The target is the uncharacterized protein YubA from Escherichia coli.

Target sequence: MPNWCSNRMYFSGEPAQIAEIKRLASGAVTPLYRRATNEGIQLFLAGSAGLLQTTEDVRFEPCPGLTAAGRGVVSPENIAFTRWLTHLQDGVLLDEQNCLMLHELWLQSGTGRRRWEELPDDARESITALFTPKRGDWCDIWSNEDVSVWWNRLCDNVLPEKPCRLTC

Starting minibinder: SGMKVTVEQDGNKLKIVVEAPPDSEEALDKMLAVVAKALAIAKEAKKKGKSPLLNFRKLALGILEKFQKALDEGEDGDVDIEIEIDLNAQ

Structure prediction before any mutation:
């Protein structure tokens, strides 16, 4: 007999708020949220490893390491990373339009065009270390896949086959 | 695929049950979409607090951990995962 999960979600709120959630739960859903989340993790790892740098004085207080490399050259890739980080700081709402916009910034960052094997040794080591241990709310990465496979799937526009998992 | 979604409303309370195998991508996408919408609504209601992306990531990781735990335990039958969100809390 196959395993079966019963996932129960409880919401309290005003009738209009409830109606919005109810419509979404009853309709079809695209994987835009999963894609934006995974692409965002890839961008986070790239920034933390110094593959991308900001072009402005932008700080991300939940994870100061994301901008520890300081300001970089003014390039289209670093501009896209800077804009992505600014949206992250401003608490961008993950609706369909914003998920598409975040995907566009990921494309412009060039991160999806740099295969794992093409990364510098130091960057691969940094990313591997961050991809494994549980570190708190933002630094926790859940994956059953090897980081190199996960990275290259995103480069191939293929969502990871299984959900990310943190080892505890 | 086999995903089943049940939606029940009692006044200002809403219960959504997503039933599916633990490796269902469709169920995961549904749950993440519902949670992301709820956090967006909560942010609009309060106009302060933490980044919705950070809150979404924490909740998504919690959901994924529960799914993986159900798979690792390997028992036949239902495994309950419960999430509660007050849209107007701070």
């Amino acid at each position: 007999m196959p395993n079966w999960c019963s996932n129960r979600m409880y919401f309290s709120g005003e009738p209009a708020q409830i109606a919005e959630i109810k419509r979404l739960a009853s309709g079809a859903v695209t994987p835009l949220y999963r894609r934006a989340t995974n692409e965002g993790i890839q961008l986070f790892l790239a920034g933390s490893a110094g593959l991308l740098q900001t072009t402005e004085d932008v700080r991300f207080e939940p994870c100061p390491g994301l901008t520890a490399a300081g300001r970089g050259v003014v390039s289209p890739e670093n501009i896209a990373f800077t804009r992505w980080l600014t949206h992250l700081q401003d608490g961008v709402l993950l609706d369909e339009q914003n998920c598409l916009m975040l995907h566009e910034l990921w494309l412009q960052s060039g991160t999806g065009r740099r295969r794992w094997e093409e990364l510098p040794d130091d960057a691969r080591e940094s990313i591997t270390a961050l991809f494994t241990p549980k570190r708190g709310d933002w630094c926790d990465i859940w994956s059953n896949e090897d980081v190199s496979v996960w990275w290259n799937r995103l480069c191939d526009n293929v969502l990871p086959e299984k959900p990310c998992r943190l080892t505890c | 695929s086999g995903m089943k979604v049940t939606v029940e409303q009692d006044g200002n309370k809403l219960k959504i049950v997503v039933e599916a195998p633990p490796d269902s991508e469709e169920a995961l996408d549904k749950m993440l979409a519902v949670v992301a919408k709820a956090l967006a609504i909560a942010k609009e209601a309060k106009k302060k607090g933490k980044s919705p992306l950070l809150n979404f990531r924490k909740l998504a990781l919690g959901i994924l951990e529960k799914f993986q735990k159900a798979l690792d335990e390997g028992e036949d039958g239902d495994v309950d995962i419960e999430i509660e969100i007050d849209l107007n809390a701070q």

All structures and changes in binding described here are computed, not measured.

The first round combines Gln9→Phe, Ala38→Ile and Leu87→Tyr, and the variant's predicted affinity stays about level with the starting sequence. In the binder's first helix, Ile38 reaches beyond target Phe11 to Ile21. However, Phe9 cannot make glutamine's hydrogen bond to target Lys22, and Tyr87, in the tail, trades a backbone bond with target Ser12 for a hydrogen bond to Gln17. Gains and losses may cancel, and the start remains the parent sequence.

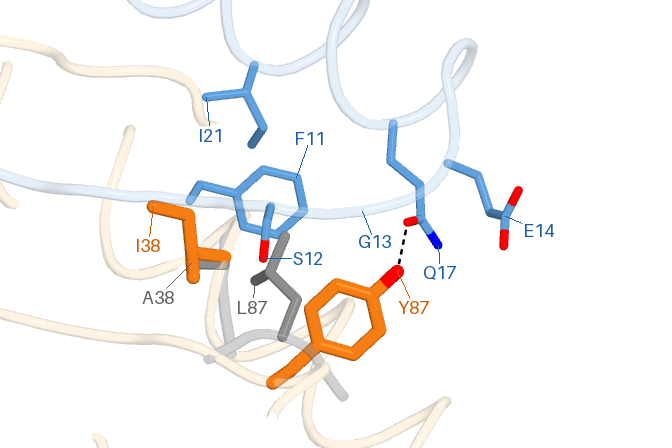
Leu87→Tyr and Ala38→Ile near target Phe11, Gln17 and Ile21, with superimposed old side chains gray, new ones orange and target residues blue. Here and below, any dashes link polar atoms that lie close in one sampled model; the description keeps to bonds found in a majority of the models.

Swap in Val7→Glu, Lys37→Met and Pro52→Tyr, and the binder is predicted to bind much like the parent sequence, which stays. Glu7, in the first strand, gains a salt bridge to target Lys22, while Met37 gives up the one to target Glu20 and lies against Leu24 and Leu94. Tyr52 loses proline's contact with target Gly91.

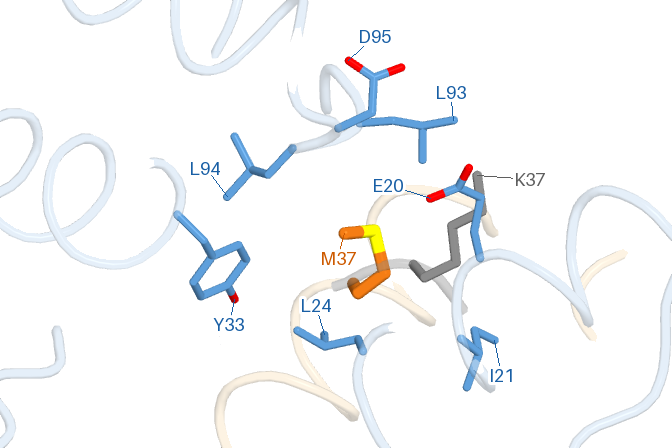
Lys37→Met beside target Glu20, Leu24 and Leu94.

Val17→Ser, Glu19→Trp and Glu84→Asp on the binder send predicted binding down, and are dropped. The original strand residues lie against target Arg8, Trp4, Ser6 and Tyr10. The variant cannot be placed reliably on the target, so there are no new contacts to explain the loss.

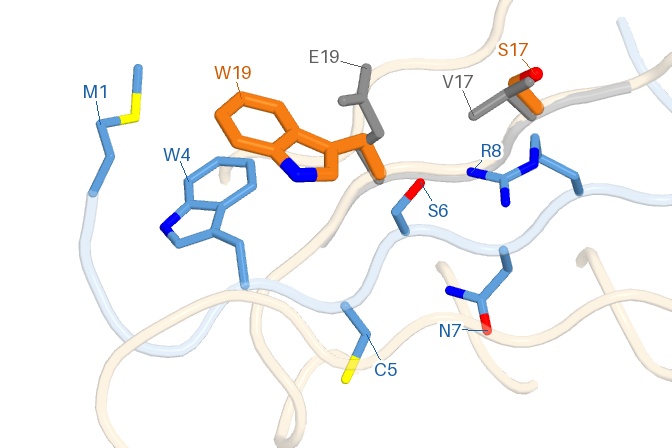
Glu19→Trp and Val17→Ser, old binder superimposed, near target Trp4, Ser6 and Arg8.

The binder is next modified through Ile16→Tyr and Asp29→Phe, and its predicted affinity falls. Tyr16, in the second strand, keeps isoleucine's contacts with target Met9, Phe11 and Ala25, but a larger ring with a hydroxyl may suit that nonpolar patch poorly. Phe29, in the first helix, forfeits the salt bridge to target Arg34. Either could be responsible, and neither is kept.

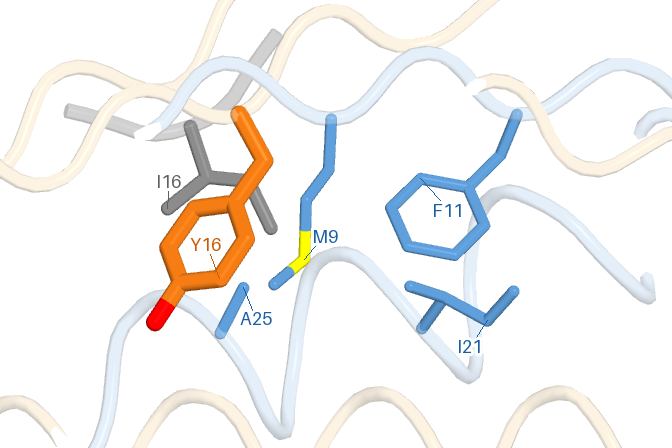
Ile16→Tyr among target Met9, Phe11, Ile21 and Ala25.

Under Met31→Phe, Val79→Lys and Ile85→Phe, computed affinity hardly moves, and the parent sequence stands. Phe31 still meets target Asn7 and Met9, and Phe85 still meets target Phe11, suggesting that both sites accept a ring. Lys79 loses the third strand's backbone pairing with target Trp4 and Ser6, with no evident net cost.

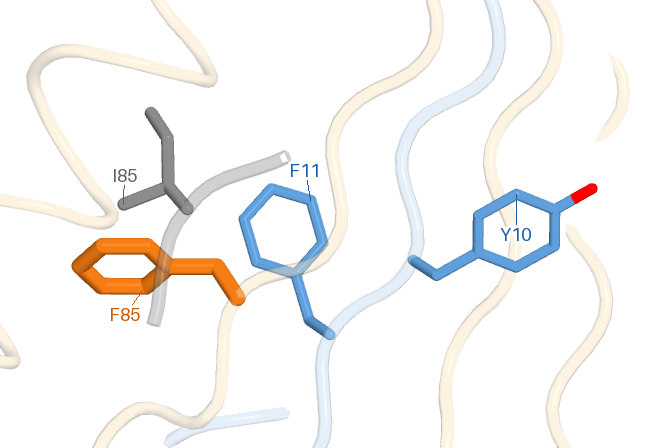
Ile85→Phe beside target Tyr10 and Phe11.

The modelled interaction of the Val18→Leu, Ile81→Thr and Leu87→Tyr variant keeps roughly the strength of the parent sequence, so the edits lapse. All three positions retain their backbone bonds to the target, which may be why little changes. Thr81 adds a hydrogen bond to target Asn7, while binder Lys37 loses its salt bridge.

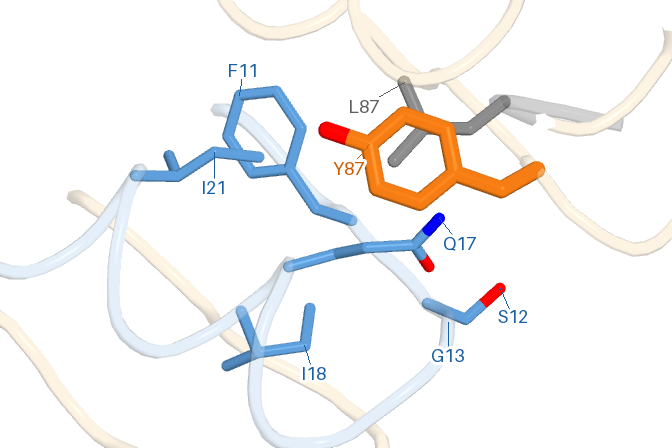
Leu87→Tyr near target Phe11, Ser12, Gly13 and Ile21.

With Val18→Ser and Lys58→Asn, affinity is expected to stay about level, and the parent sequence is retained. Ser18 preserves the main-chain pairing with target Asn7, which needs no particular side chain. Position 58, in the second helix, has no lasting contact before or after.

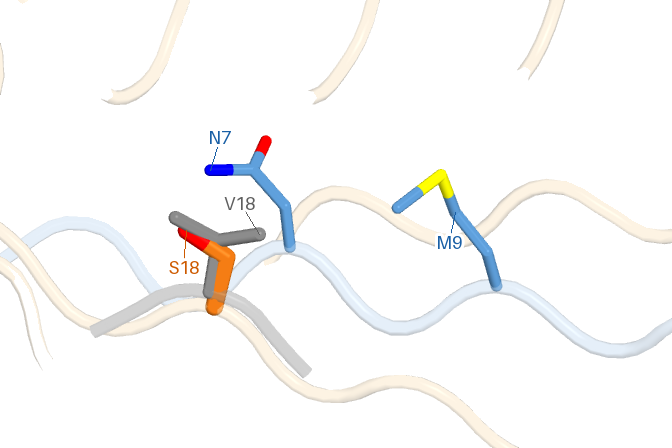
Val18→Ser beside target Asn7 and Met9.

Put in Asp29→Leu and Leu53→Val, and predicted binding ends up much as before, so neither is adopted. Leu29 replaces the salt bridge with packing against target Val29, Tyr33 and Arg34, suggesting that the charge is not essential. Binder position 53 moves from target Leu88 to Gly91 and Val92.

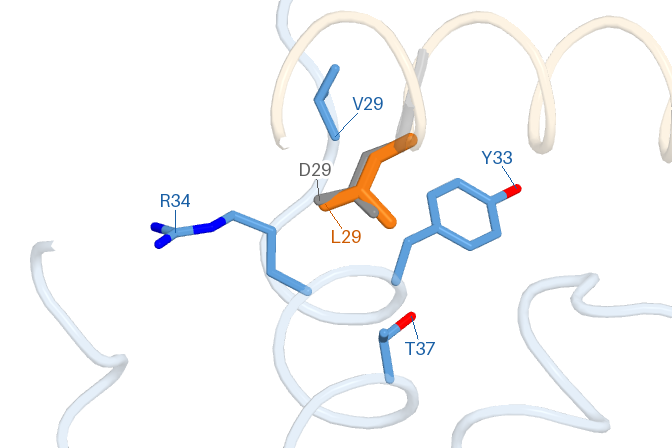
Asp29→Leu, old binder superimposed, near target Val29, Tyr33 and Arg34.

Lys43→Ala, Leu54→Ile and Leu64→Met on the binder's helices leave computed binding essentially flat, and are set aside. Lys43 has only glancing contacts to lose, and Ile54 lets go of target Pro62. Position 64 exchanges target Pro163 for packing and a backbone hydrogen bond with Arg165, perhaps offsetting that loss.

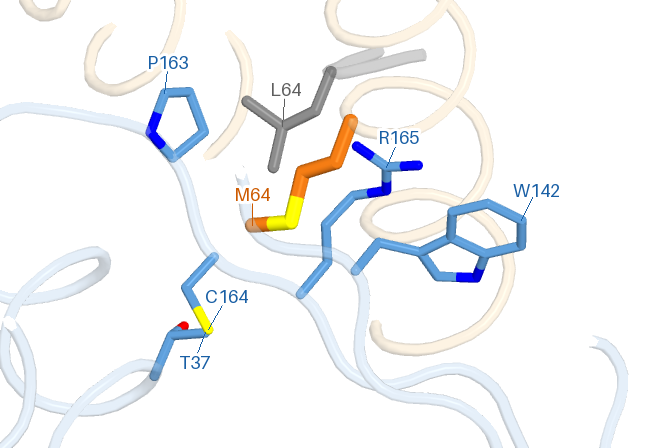
Leu64→Met near target Pro163 and Arg165.

When the binder is modified through Leu61→Asn and Leu64→Gln, its predicted affinity rises slightly. These second-helix leucines rest against target Trp142 and Pro163, whereas Asn61 only grazes target Leu166 and Thr167, and Gln64 has no regular partner. The contacts do not explain the gain. Both edits enter the parent sequence.

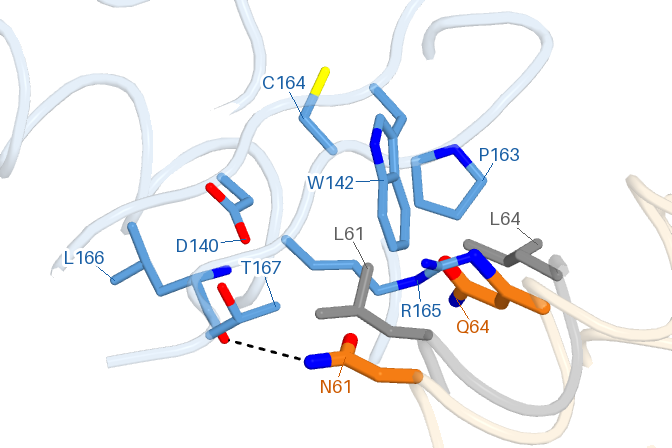
Leu61→Asn and Leu64→Gln near target Trp142, Pro163, Leu166 and Thr167.

Under Leu14→Pro, Met31→Asn and Glu65→Met, modelled affinity moves downward, and the edits are discarded. Pro14 keeps a backbone bond to target Phe11 but loses Ile21, and proline generally fits strands badly. Polar Asn31 loses target Met9. Weaker hydrophobic packing is a plausible cause, although Met65 finds new contacts with target Val149 and Cys168.

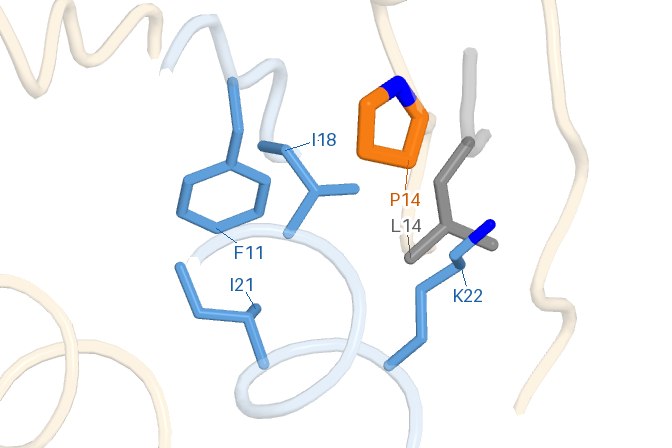
Leu14→Pro among target Phe11, Ile18, Ile21 and Lys22.

The predicted interaction of the Lys30→Ala, Leu53→Ile and Glu65→Ser variant loses strength against the parent sequence, which is kept. From the first helix, Lys30 hydrogen-bonds to the backbone of target Leu24, Ala25 and Gly27, as alanine's side chain cannot. The binder also repositions, with Ile53 meeting target Trp84 and Leu88 and Ser65 reaching target Asp137, so the loss cannot be pinned on one edit.

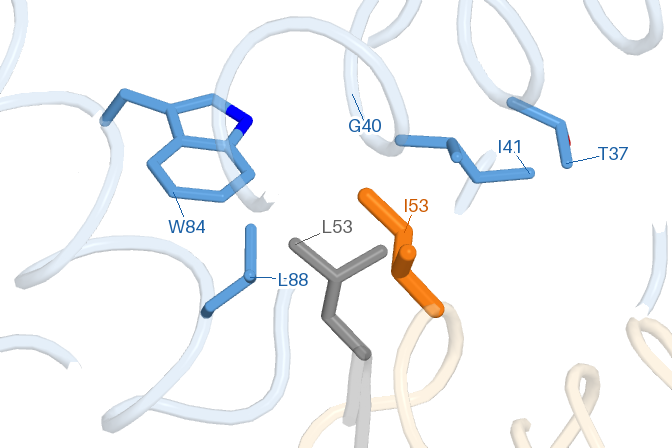
Leu53→Ile, old binder superimposed, near target Gly40, Ile41, Trp84 and Leu88.

The Leu39→Val, Asp78→Ser and Glu84→His variant's affinity is expected to stay roughly level, and it is not carried forward. Ser78, in a loop, gains a hydrogen bond to the backbone of target Trp4. His84 lies against target Tyr10 as glutamate does, and binder position 39 still has no consistent partner.

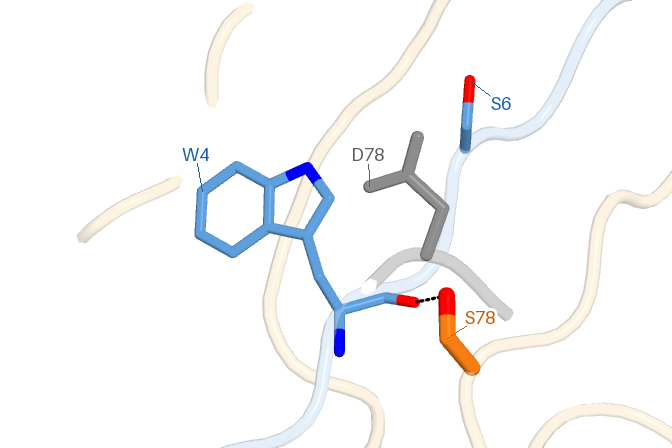
Asp78→Ser beside target Trp4 and Ser6.

Swap in Phe67→His, Val79→His and Asp80→Glu, and the design ends up a slightly stronger binder in the prediction. His67, in the second helix, turns simple packing against target Asn7 into a hydrogen bond and also touches Cys5. In the third strand, His79 keeps the pairing with target Trp4 and Ser6, and Glu80 keeps the salt bridge to target Arg8. The new hydrogen bond may explain the gain, though no variant isolates it. All three join the parent sequence.

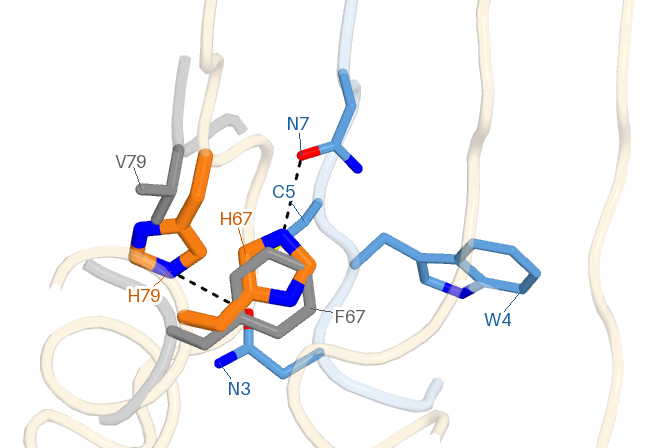
Val79→His and Phe67→His near target Trp4, Cys5 and Asn7.

Lys30→Tyr and Ile85→Met on the binder leave predicted binding about flat, and the parent sequence is unchanged. Although the binder settles differently, Tyr30 keeps a hydrogen bond to the backbone of target Ala25 and contact with Val29, perhaps preserving enough of lysine's role. Met85 reproduces isoleucine's contacts.

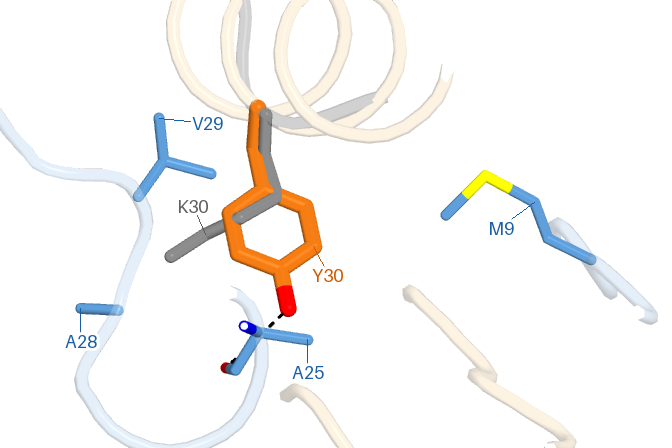
Lys30→Tyr, old binder superimposed, near target Ala25, Ala28 and Val29.

The binder is then modified through Lys15→Phe, Val34→Thr and Ile85→Trp, and its computed affinity holds about steady. Phe15 spans target Arg8 as well as Tyr10, but Thr34 loses target Ala25 and Trp85 loses the backbone bond to target Ser12. These changes may balance, and none is kept.

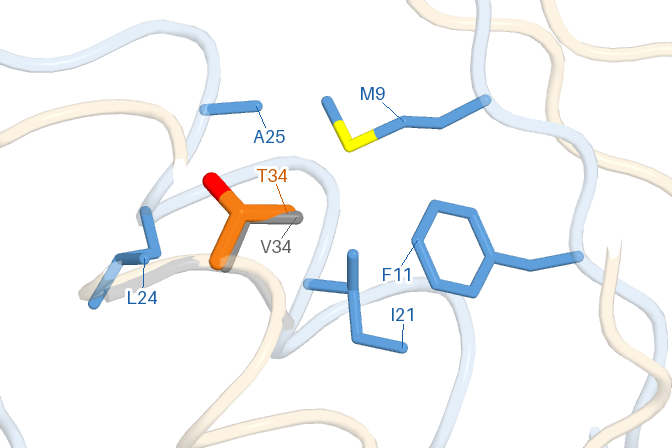
Val34→Thr, old binder superimposed, near target Met9, Phe11 and Ala25.

Under Met31→Val, Arg57→Leu and Ile85→Met, predicted affinity moves sharply upward, and all three edits are kept. Arg57 only brushes target Asp137, whereas Leu57 nestles among target Thr37, Gly40, Phe44 and Trp151, a largely nonpolar site suited to leucine. Nearby, binder Ser51 and Leu54 gain contact with target Phe60. Val31 retains target Asn7 and Met9, and Met85 adds target Cys164. Since Ile85→Met brings no gain alongside Lys30→Tyr, Leu57 seems the likeliest driver, but this round does not separate the edits.

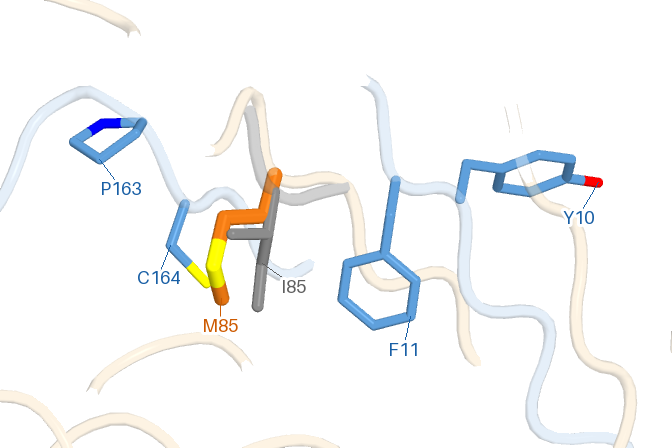
Ile85→Met, old binder superimposed, near target Tyr10, Phe11 and Cys164.

That variant is the best design overall, predicted to bind far better than the start. It carries Met31→Val, Arg57→Leu, Leu61→Asn, Leu64→Gln, Phe67→His, Val79→His, Asp80→Glu and Ile85→Met.

Final sequence: SGMKVTVEQDGNKLKIVVEAPPDSEEALDKVLAVVAKALAIAKEAKKKGKSPLLNFLKLANGIQEKHQKALDEGEDGDHEIEIEMDLNAQ

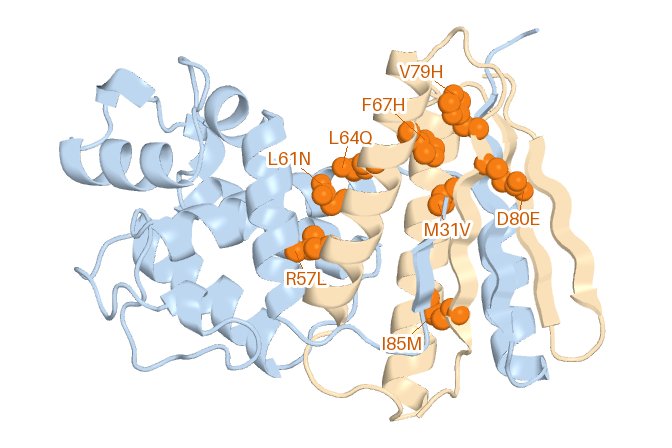
The final complex, with the target pale blue, the binder pale orange and side chains that differ from the start as orange spheres.

The predictions favor a binder whose second and third strands pair, backbone to backbone, with the target's Trp4 to Ser12 strand. Nonpolar side chains at binder positions 14, 16, 31 and 85 cover the patch around target Met9 and Phe11, with latitude in size at 31 and 85. They also favor a second helix with a hydrophobic face: Leu54 and Leu57 against target Phe44 and Trp151, and Leu53 and Phe56 against target Leu94.

Further along that helix, polar residues are favored. In the final model Asn61 rests against target Ile41 and Trp151, Gln64 hydrogen-bonds to target Asn38, and His67 to target Asn7. Elsewhere, a hydrogen-bond donor at binder position 30 suits the backbone around target Ala25, and an acid at position 80 suits target Arg8.

The predictions disfavor sets of edits that put proline at binder position 14, tyrosine at 16, alanine at 30 or asparagine at 31, replace Glu65, or alter 17, 19 and 84 together. Because these edits only appear in combination, each is a reason for caution rather than an established cause.